# Minibinder mutations against a DUF2218 domain-containing protein

The target is a DUF2218 domain-containing protein from Alphaproteobacteria.

Target sequence: MTDMANRQQSHAAIATSNASRYLQQLCKHFAHKVEASFDERVGIVRFSIGDCRLLAEDAVLRLALDAPDAEKLVQLRDVVESHLVRFAFRETLSINWLPGGGGAGTLRSP

Starting binder: MSVAKEKEMALPYLAIVAKRFGLSPDKAKDFKKSVLKFIEANAYEAARKVAKEKGLKSIKDLSEEDQLEVVEKMIEEALEHDPNDEPLDKAIQ

Computed backbone of the complex, before any changes:
Amino acid sequence: MTDMANRQQSHAAIATSNASRYLQQLCKHFAHKVEASFDERVGIVRFSIGDCRLLAEDAVLRLALDAPDAEKLVQLRDVVESHLVRFAFRETLSINWLPGGGGAGTLRSP
Amino acid sequence: MSVAKEKEMALPYLAIVAKRFGLSPDKAKDFKKSVLKFIEANAYEAARKVAKEKGLKSIKDLSEEDQLEVVEKMIEEALEHDPNDEPLDKAIQ
Repeated sequence: MTDMANRQQSHAAIATSNASRYLQQLCKHFAHKVEASFDERVGIVRFSIGDCRLLAEDAVLRLALDAPDAEKLVQLRDVVESHLVRFAFRETLSINWLPGGGGAGTLRSP
Repeated sequence: MSVAKEKEMALPYLAIVAKRFGLSPDKAKDFKKSVLKFIEANAYEAARKVAKEKGLKSIKDLSEEDQLEVVEKMIEEALEHDPNDEPLDKAIQ
């Protein structure tokens, strides 16, 4: 069985009018230590434990995580969420992770 | 300006952090302590830059709104360059 059978995905859609600000702050911060590519609307950060894709809409920040296994997915959620909460010092975000991809650039219906 | 004098000049900005953003020295967690240390060390220079941008003669002429702007810029800068980032360090192993 390949690692593809055990890959784990999670996503979140976070209501905020600061989606682009947070996307750029997160990606710029992570780029100091890992490969990151981003602009004001789209980003990807490639950690050793998995990938984080970001999409900034006018009122929503969308995050999609993809990791090799469940343990790494937990770690990936932890690092991304903890940093997002730090940058969101002006507001309280409601972050609810759902299983599955969500797709960069598109929403997938539950 | 001496380090002690710069720390004294940082006090109004540290008060704004505590009042507006809940980042008090007495209750800060480790990552919040690094933000507070950054503000303490850099507030005077950051305030001078904002005053110059607004054409003011002195940091004494900064409004409360201007002082909030100084604080917000410093928090963002400190968070971008936090040297102690255990969750990130674990994520890149």

All structures and binding outcomes described here are computed predictions, not measurements.

## F31L

F31L, in the binder's helix 2, gives a poorer predicted binder than the starting design. Phe31 rests against the target's Arg86, and with leucine there the binder cannot be placed reliably on the target. An aromatic ring may offer arginine a broader surface than leucine can. Phe31 stays.

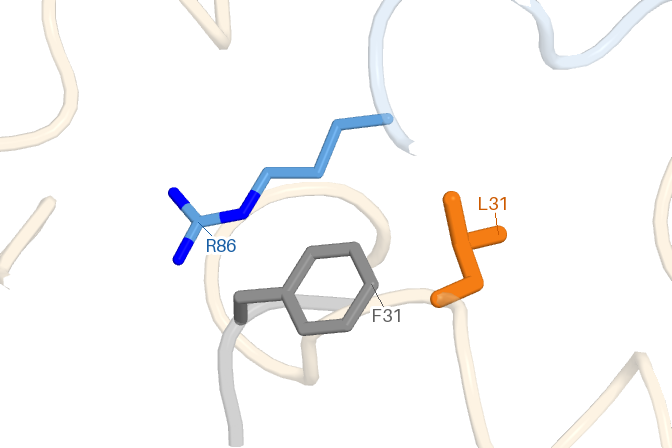
F31L, overlaid on the earlier design's pose near target Arg86, with the old side chain in gray, the new one in orange and the target in blue. Dashes in these pictures mark polar contacts in a single prediction; the text goes by what most predictions agree on, which may be fewer bonds.

## F21M

With F21M in helix 1, the modelled interface improves. Phe21 lies against the target's Phe89, whereas Met21 meets its Arg86. The binder's Tyr13 and Val17 now contact Phe89, and its Arg20 hydrogen-bonds to the backbone of target Val85. Binder Phe31, Pro87 and Ala91 lose contact with target Arg86, Val79 and Ile49, respectively. Replacing a rigid ring with a flexible chain probably lets more of helix 1 settle against the target. F21M is carried forward.

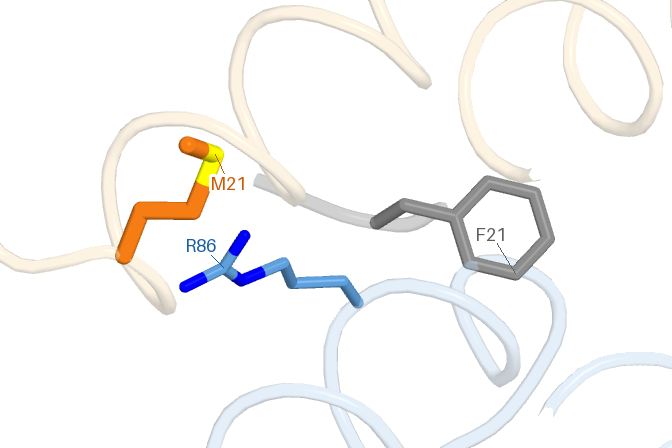
F21M and target Arg86, with the old binder overlaid on the new pose.

## I75L

The helix 3 mutant I75L is predicted to bind far worse than the best design so far. Ile75 contacts the target's Phe89, and the mutant has no dependable binding position. The two side chains match in size and are both hydrophobic, which suggests that the position of the branch matters. Ile75 is kept.

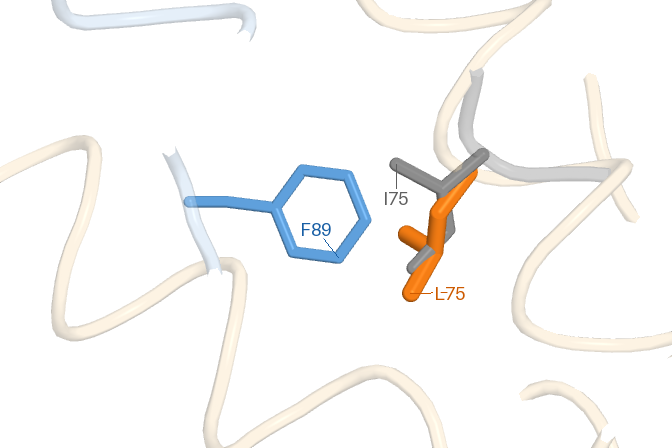
I75L beside target Phe89.

## R20V

The modelled interface deteriorates with R20V in helix 1. Arg20 lies against the target's Val85 and hydrogen-bonds to the target backbone at Val85, Ala88 and Glu91. Valine's short side chain has no hydrogen-bond donor, a likely reason why the mutant's placement is uncertain. Arg20 remains.

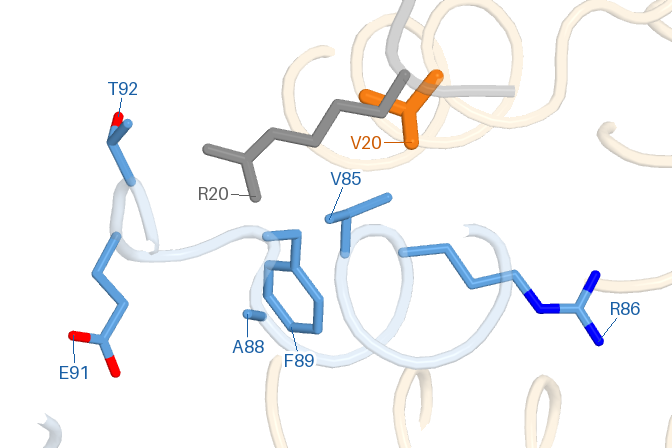
R20V with target Val85, Arg86, Ala88, Phe89, Glu91 and Thr92.

## L79V

L79V, in helix 3, is predicted to bind worse. Leu79 touches the target's Phe87 and Phe89 and makes a backbone hydrogen bond with its His29. Val79 retains only the Phe87 contact, and the binder's Asp85 loses its hydrogen bonds to target His29 and His83. Valine seems too short to fill this site, and the disturbance may spread to polar neighbours. The mutation is dropped.

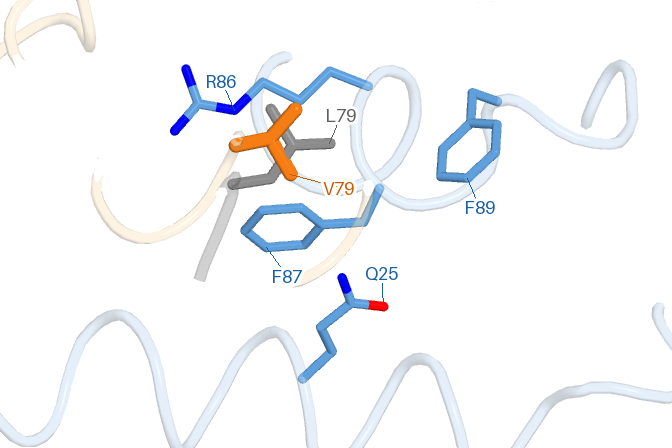
L79V among target Gln25, Arg86, Phe87 and Phe89.

## E80I

E80I, in helix 3, makes a far better predicted binder. Glu80 touches the target's Lys28 without forming a salt bridge and has a backbone hydrogen bond with its His29. Ile80 keeps both contacts, adds packing against target Gln25 and Phe87, and gains a backbone hydrogen bond with target His32. The charge apparently contributes little, while isoleucine's compact hydrophobic shape suits the surface. E80I joins F21M in the best design so far.

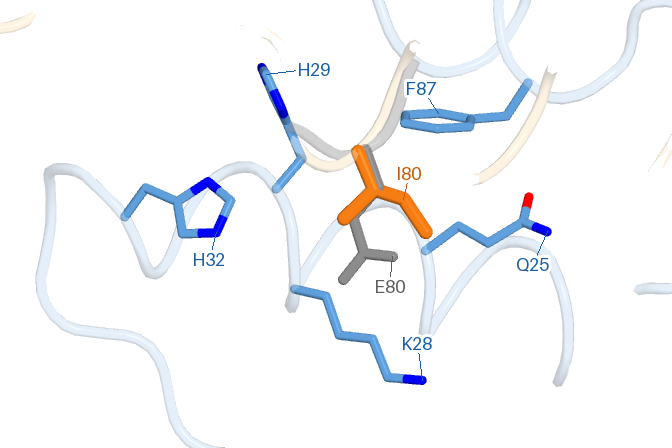
E80I with target Gln25, Lys28, His29, His32 and Phe87.

## D89I

Predicted binding is about the same with D89I in helix 4. Asp89 forms a salt bridge with the target's Lys33, while Ile89 finds no consistent partner. Binder Ile92 gains a contact with target Val79, but binder Asp85 loses its bond to target His29, and binder Leu88 leaves target Phe30 and Lys33. The contacts do not explain why these losses cost so little. Asp89 stays.

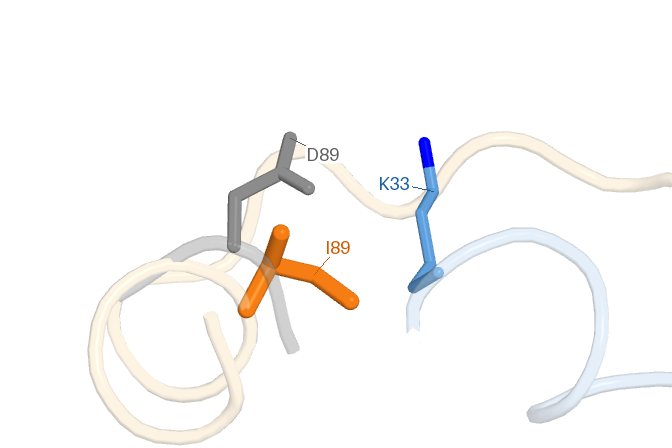
D89I next to target Lys33.

## E72Y

The E72Y mutant, altered in helix 3, is predicted to bind better. Glu72 lies against the target's Phe89 and Arg90 and forms a salt bridge with the latter. Tyr72 keeps the packing, and the binder's Glu69 now forms salt bridges with target Arg21 and Arg90. The ring plausibly gives phenylalanine and arginine a broader surface while a neighbour supplies the charge. E72Y is carried forward.

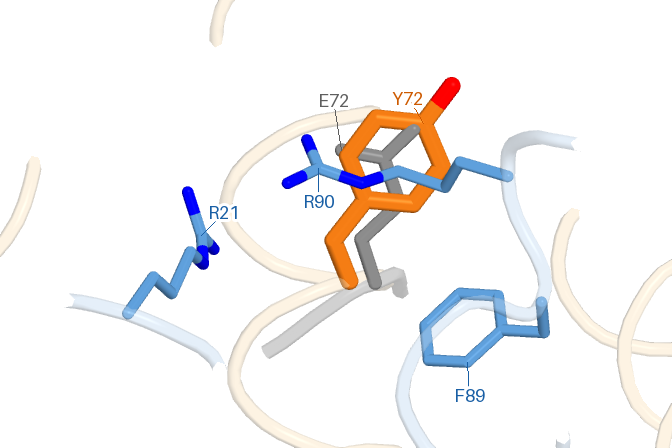
E72Y with target Arg21, Phe89 and Arg90.

## M21E

M21E, in helix 1, leaves predicted binding essentially unchanged. Glu21 touches the target's Arg86 as methionine does and adds a salt bridge to it. Binder Leu79 gains contacts with target Arg86 and Phe89, and binder Pro83 a backbone hydrogen bond with target Lys33. A flexible side chain may matter more here than charge, perhaps because pairing charges means stripping water from them. Met21 is kept.

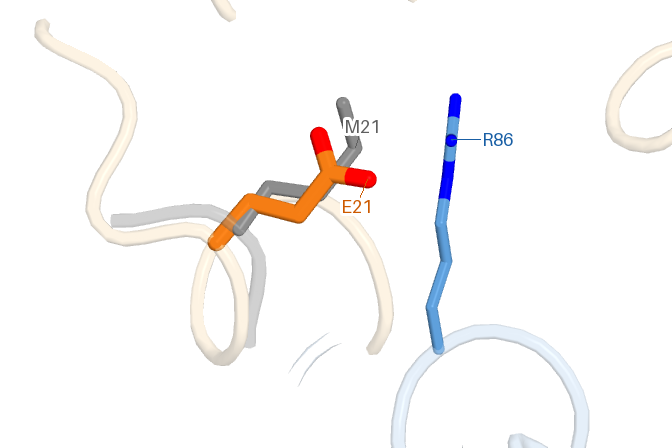
M21E beside target Arg86.

## I80L

With I80L in helix 3, the modelled interface deteriorates. Leu80 rests on the target's Lys28 and His29 and keeps the backbone bond with His29, but lacks isoleucine's contacts with target Gln25, Phe87 and His32. Binder Glu76 now bonds to Gln25 through the backbone, and binder Leu79 gains target Phe89. Hydrophobicity alone appears insufficient, with isoleucine's branch near the backbone fitting more closely. Ile80 remains.

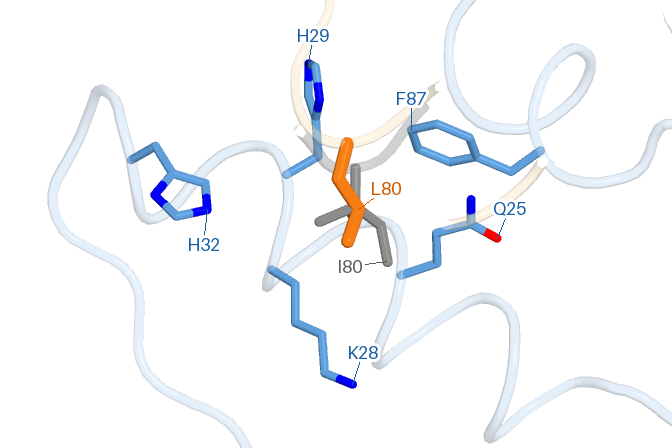
I80L among target Gln25, Lys28, His29, His32 and Phe87.

## E69L

E69L, in helix 3, is about as good a predicted binder as the best design so far. Glu69's salt bridges with the target's Arg21 and Arg90 disappear, and Leu69 only grazes Arg90. These bridges may be dispensable because the binder's Glu76 pairs with the same arginines. The mutation is not adopted.

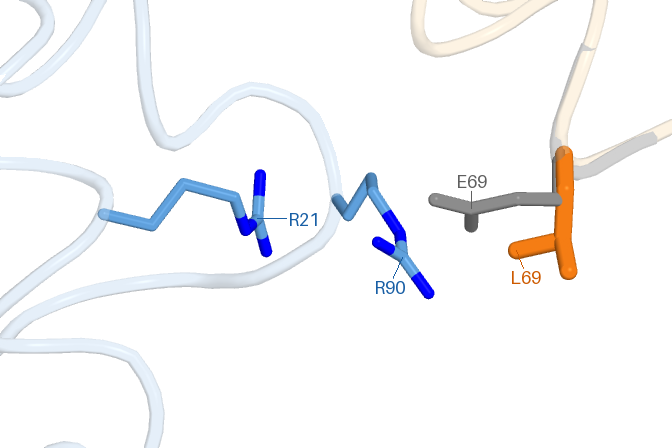
E69L with target Arg21 and Arg90.

## I75L again

Made in the design that now also carries Tyr72 and Ile80, I75L is predicted to bind far worse. Leu75 contacts the target's Phe89, as isoleucine does. Around that ring, the binder's Leu79 gains contact and its Ile16 loses it. The different branching may disturb the fit, though these small shifts do not fully explain so large a drop. Ile75 stays.

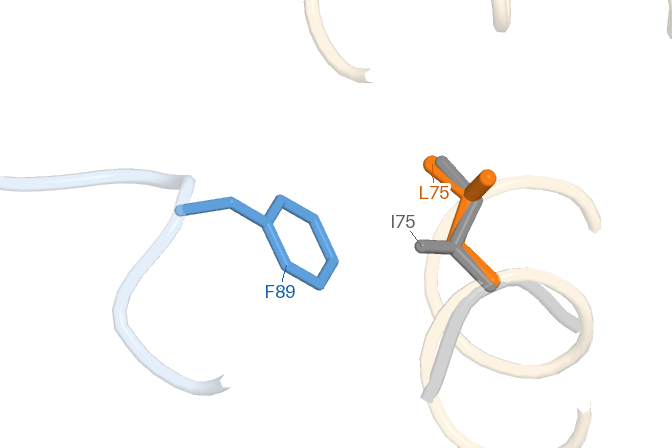
I75L next to target Phe89.

## H81T

H81T, in helix 3, makes little difference to predicted binding. His81 lies against the target's His32, which the smaller threonine only brushes, and binder Pro83 gains a backbone hydrogen bond with target Lys33. Either the histidine contact is worth little or the new bond offsets its weakening. His81 is kept.

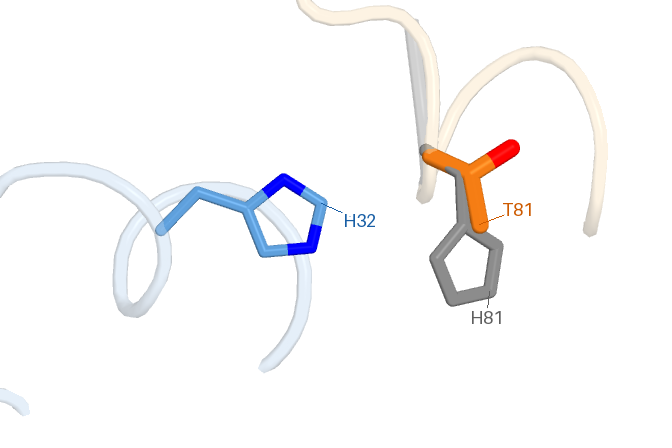
H81T beside target His32.

## A91M

The helix 4 mutant A91M is predicted to bind about equally well. Ala91 makes a backbone hydrogen bond with the target's Ser48. Met91 preserves it and also reaches target Phe47, Ile49 and Val79. The added hydrophobic contact brings no clear benefit, possibly because holding a flexible side chain still has its own cost. Ala91 remains.

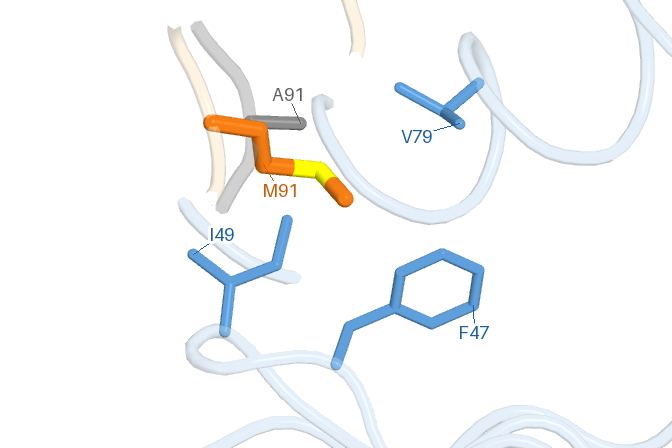
A91M with target Phe47, Ile49 and Val79.

## E76L

E76L, in helix 3, gives a much poorer predicted binder. Glu76 forms salt bridges with the target's Arg21 and Arg90, hydrogen-bonds to its Gln25, and lies against its Gln25 and Phe89. Leu76 offers only packing, against target Gln25 and Phe87. New contacts from binder Arg20 to target Arg86 and from binder Tyr72 to target Arg21 do not compensate. This positively charged patch probably needs the carboxylate, and Glu76 stays.

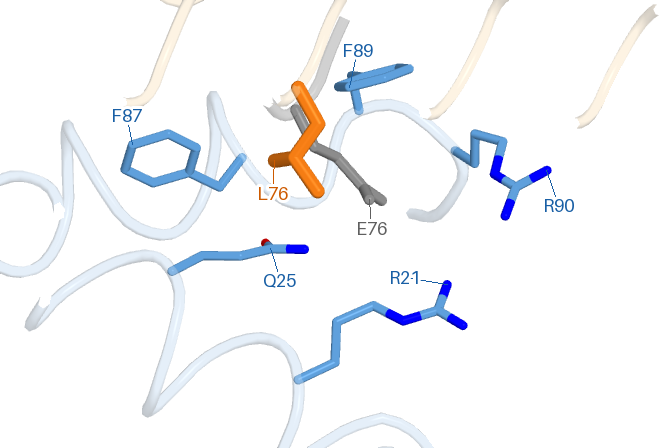
E76L among target Arg21, Gln25, Phe87, Phe89 and Arg90.

## L79K

The modelled interface deteriorates sharply with L79K in helix 3. Leu79 sits against the target's Phe87 and has a backbone hydrogen bond with its His29, while the mutant yields no trustworthy complex. Lysine would presumably bring a positive charge into an aromatic site near target Arg86. Leu79 is kept.

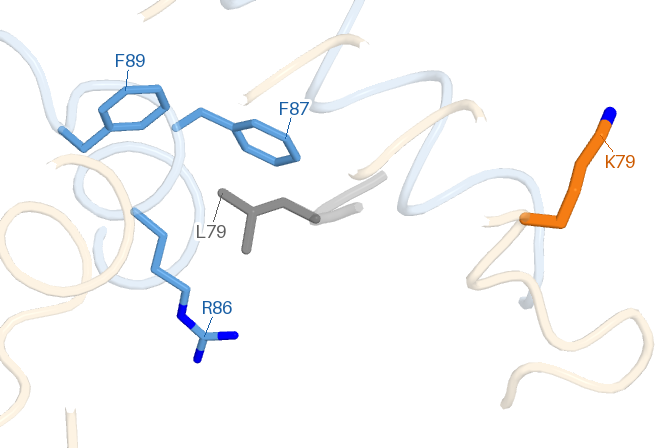
L79K, overlaid on the earlier design's pose, with target Arg86, Phe87 and Phe89.

## The final design

The best design overall carries F21M, E72Y and E80I. It is predicted to bind far better than the start, and its interface is modelled with confidence.

Final sequence: MSVAKEKEMALPYLAIVAKRMGLSPDKAKDFKKSVLKFIEANAYEAARKVAKEKGLKSIKDLSEEDQLEVVYKMIEEALIHDPNDEPLDKAIQ

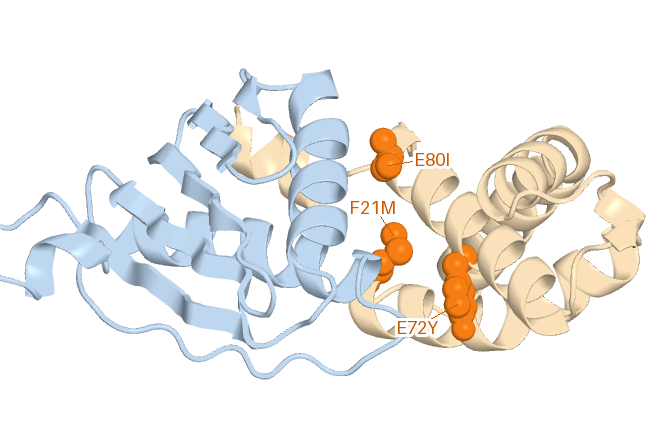
The final complex, with the target in pale blue, the binder in pale orange and the side chains changed by F21M, E72Y and E80I as orange spheres.

## What this target wants from a binder

The predictions favor closely fitted hydrophobic side chains around the target's Phe87 and Phe89. Binder helix 3 supplies an aromatic ring at 72, isoleucines at 75 and 80, and leucine at 79, while helix 1 adds Tyr13, Ile16 and Val17. Shape counts, so the substitutions to avoid include leucine at 75 or 80 and valine at 79, as well as the charged lysine at 79.

Among the binder's polar residues, the predictions favor glutamate at 76, facing target Arg21 and Arg90, and arginine at 20, reaching the target backbone. The hydrophobic replacement tried at each is a poorer predicted binder. Near target Arg86, binder position 21 suits a flexible methionine or glutamate, and position 31 prefers phenylalanine to leucine, at least in the starting design.

Binder positions 69, 81, 89 and 91 each tolerate the mutation tried, so a salt bridge lost or a contact gained there need not change predicted binding.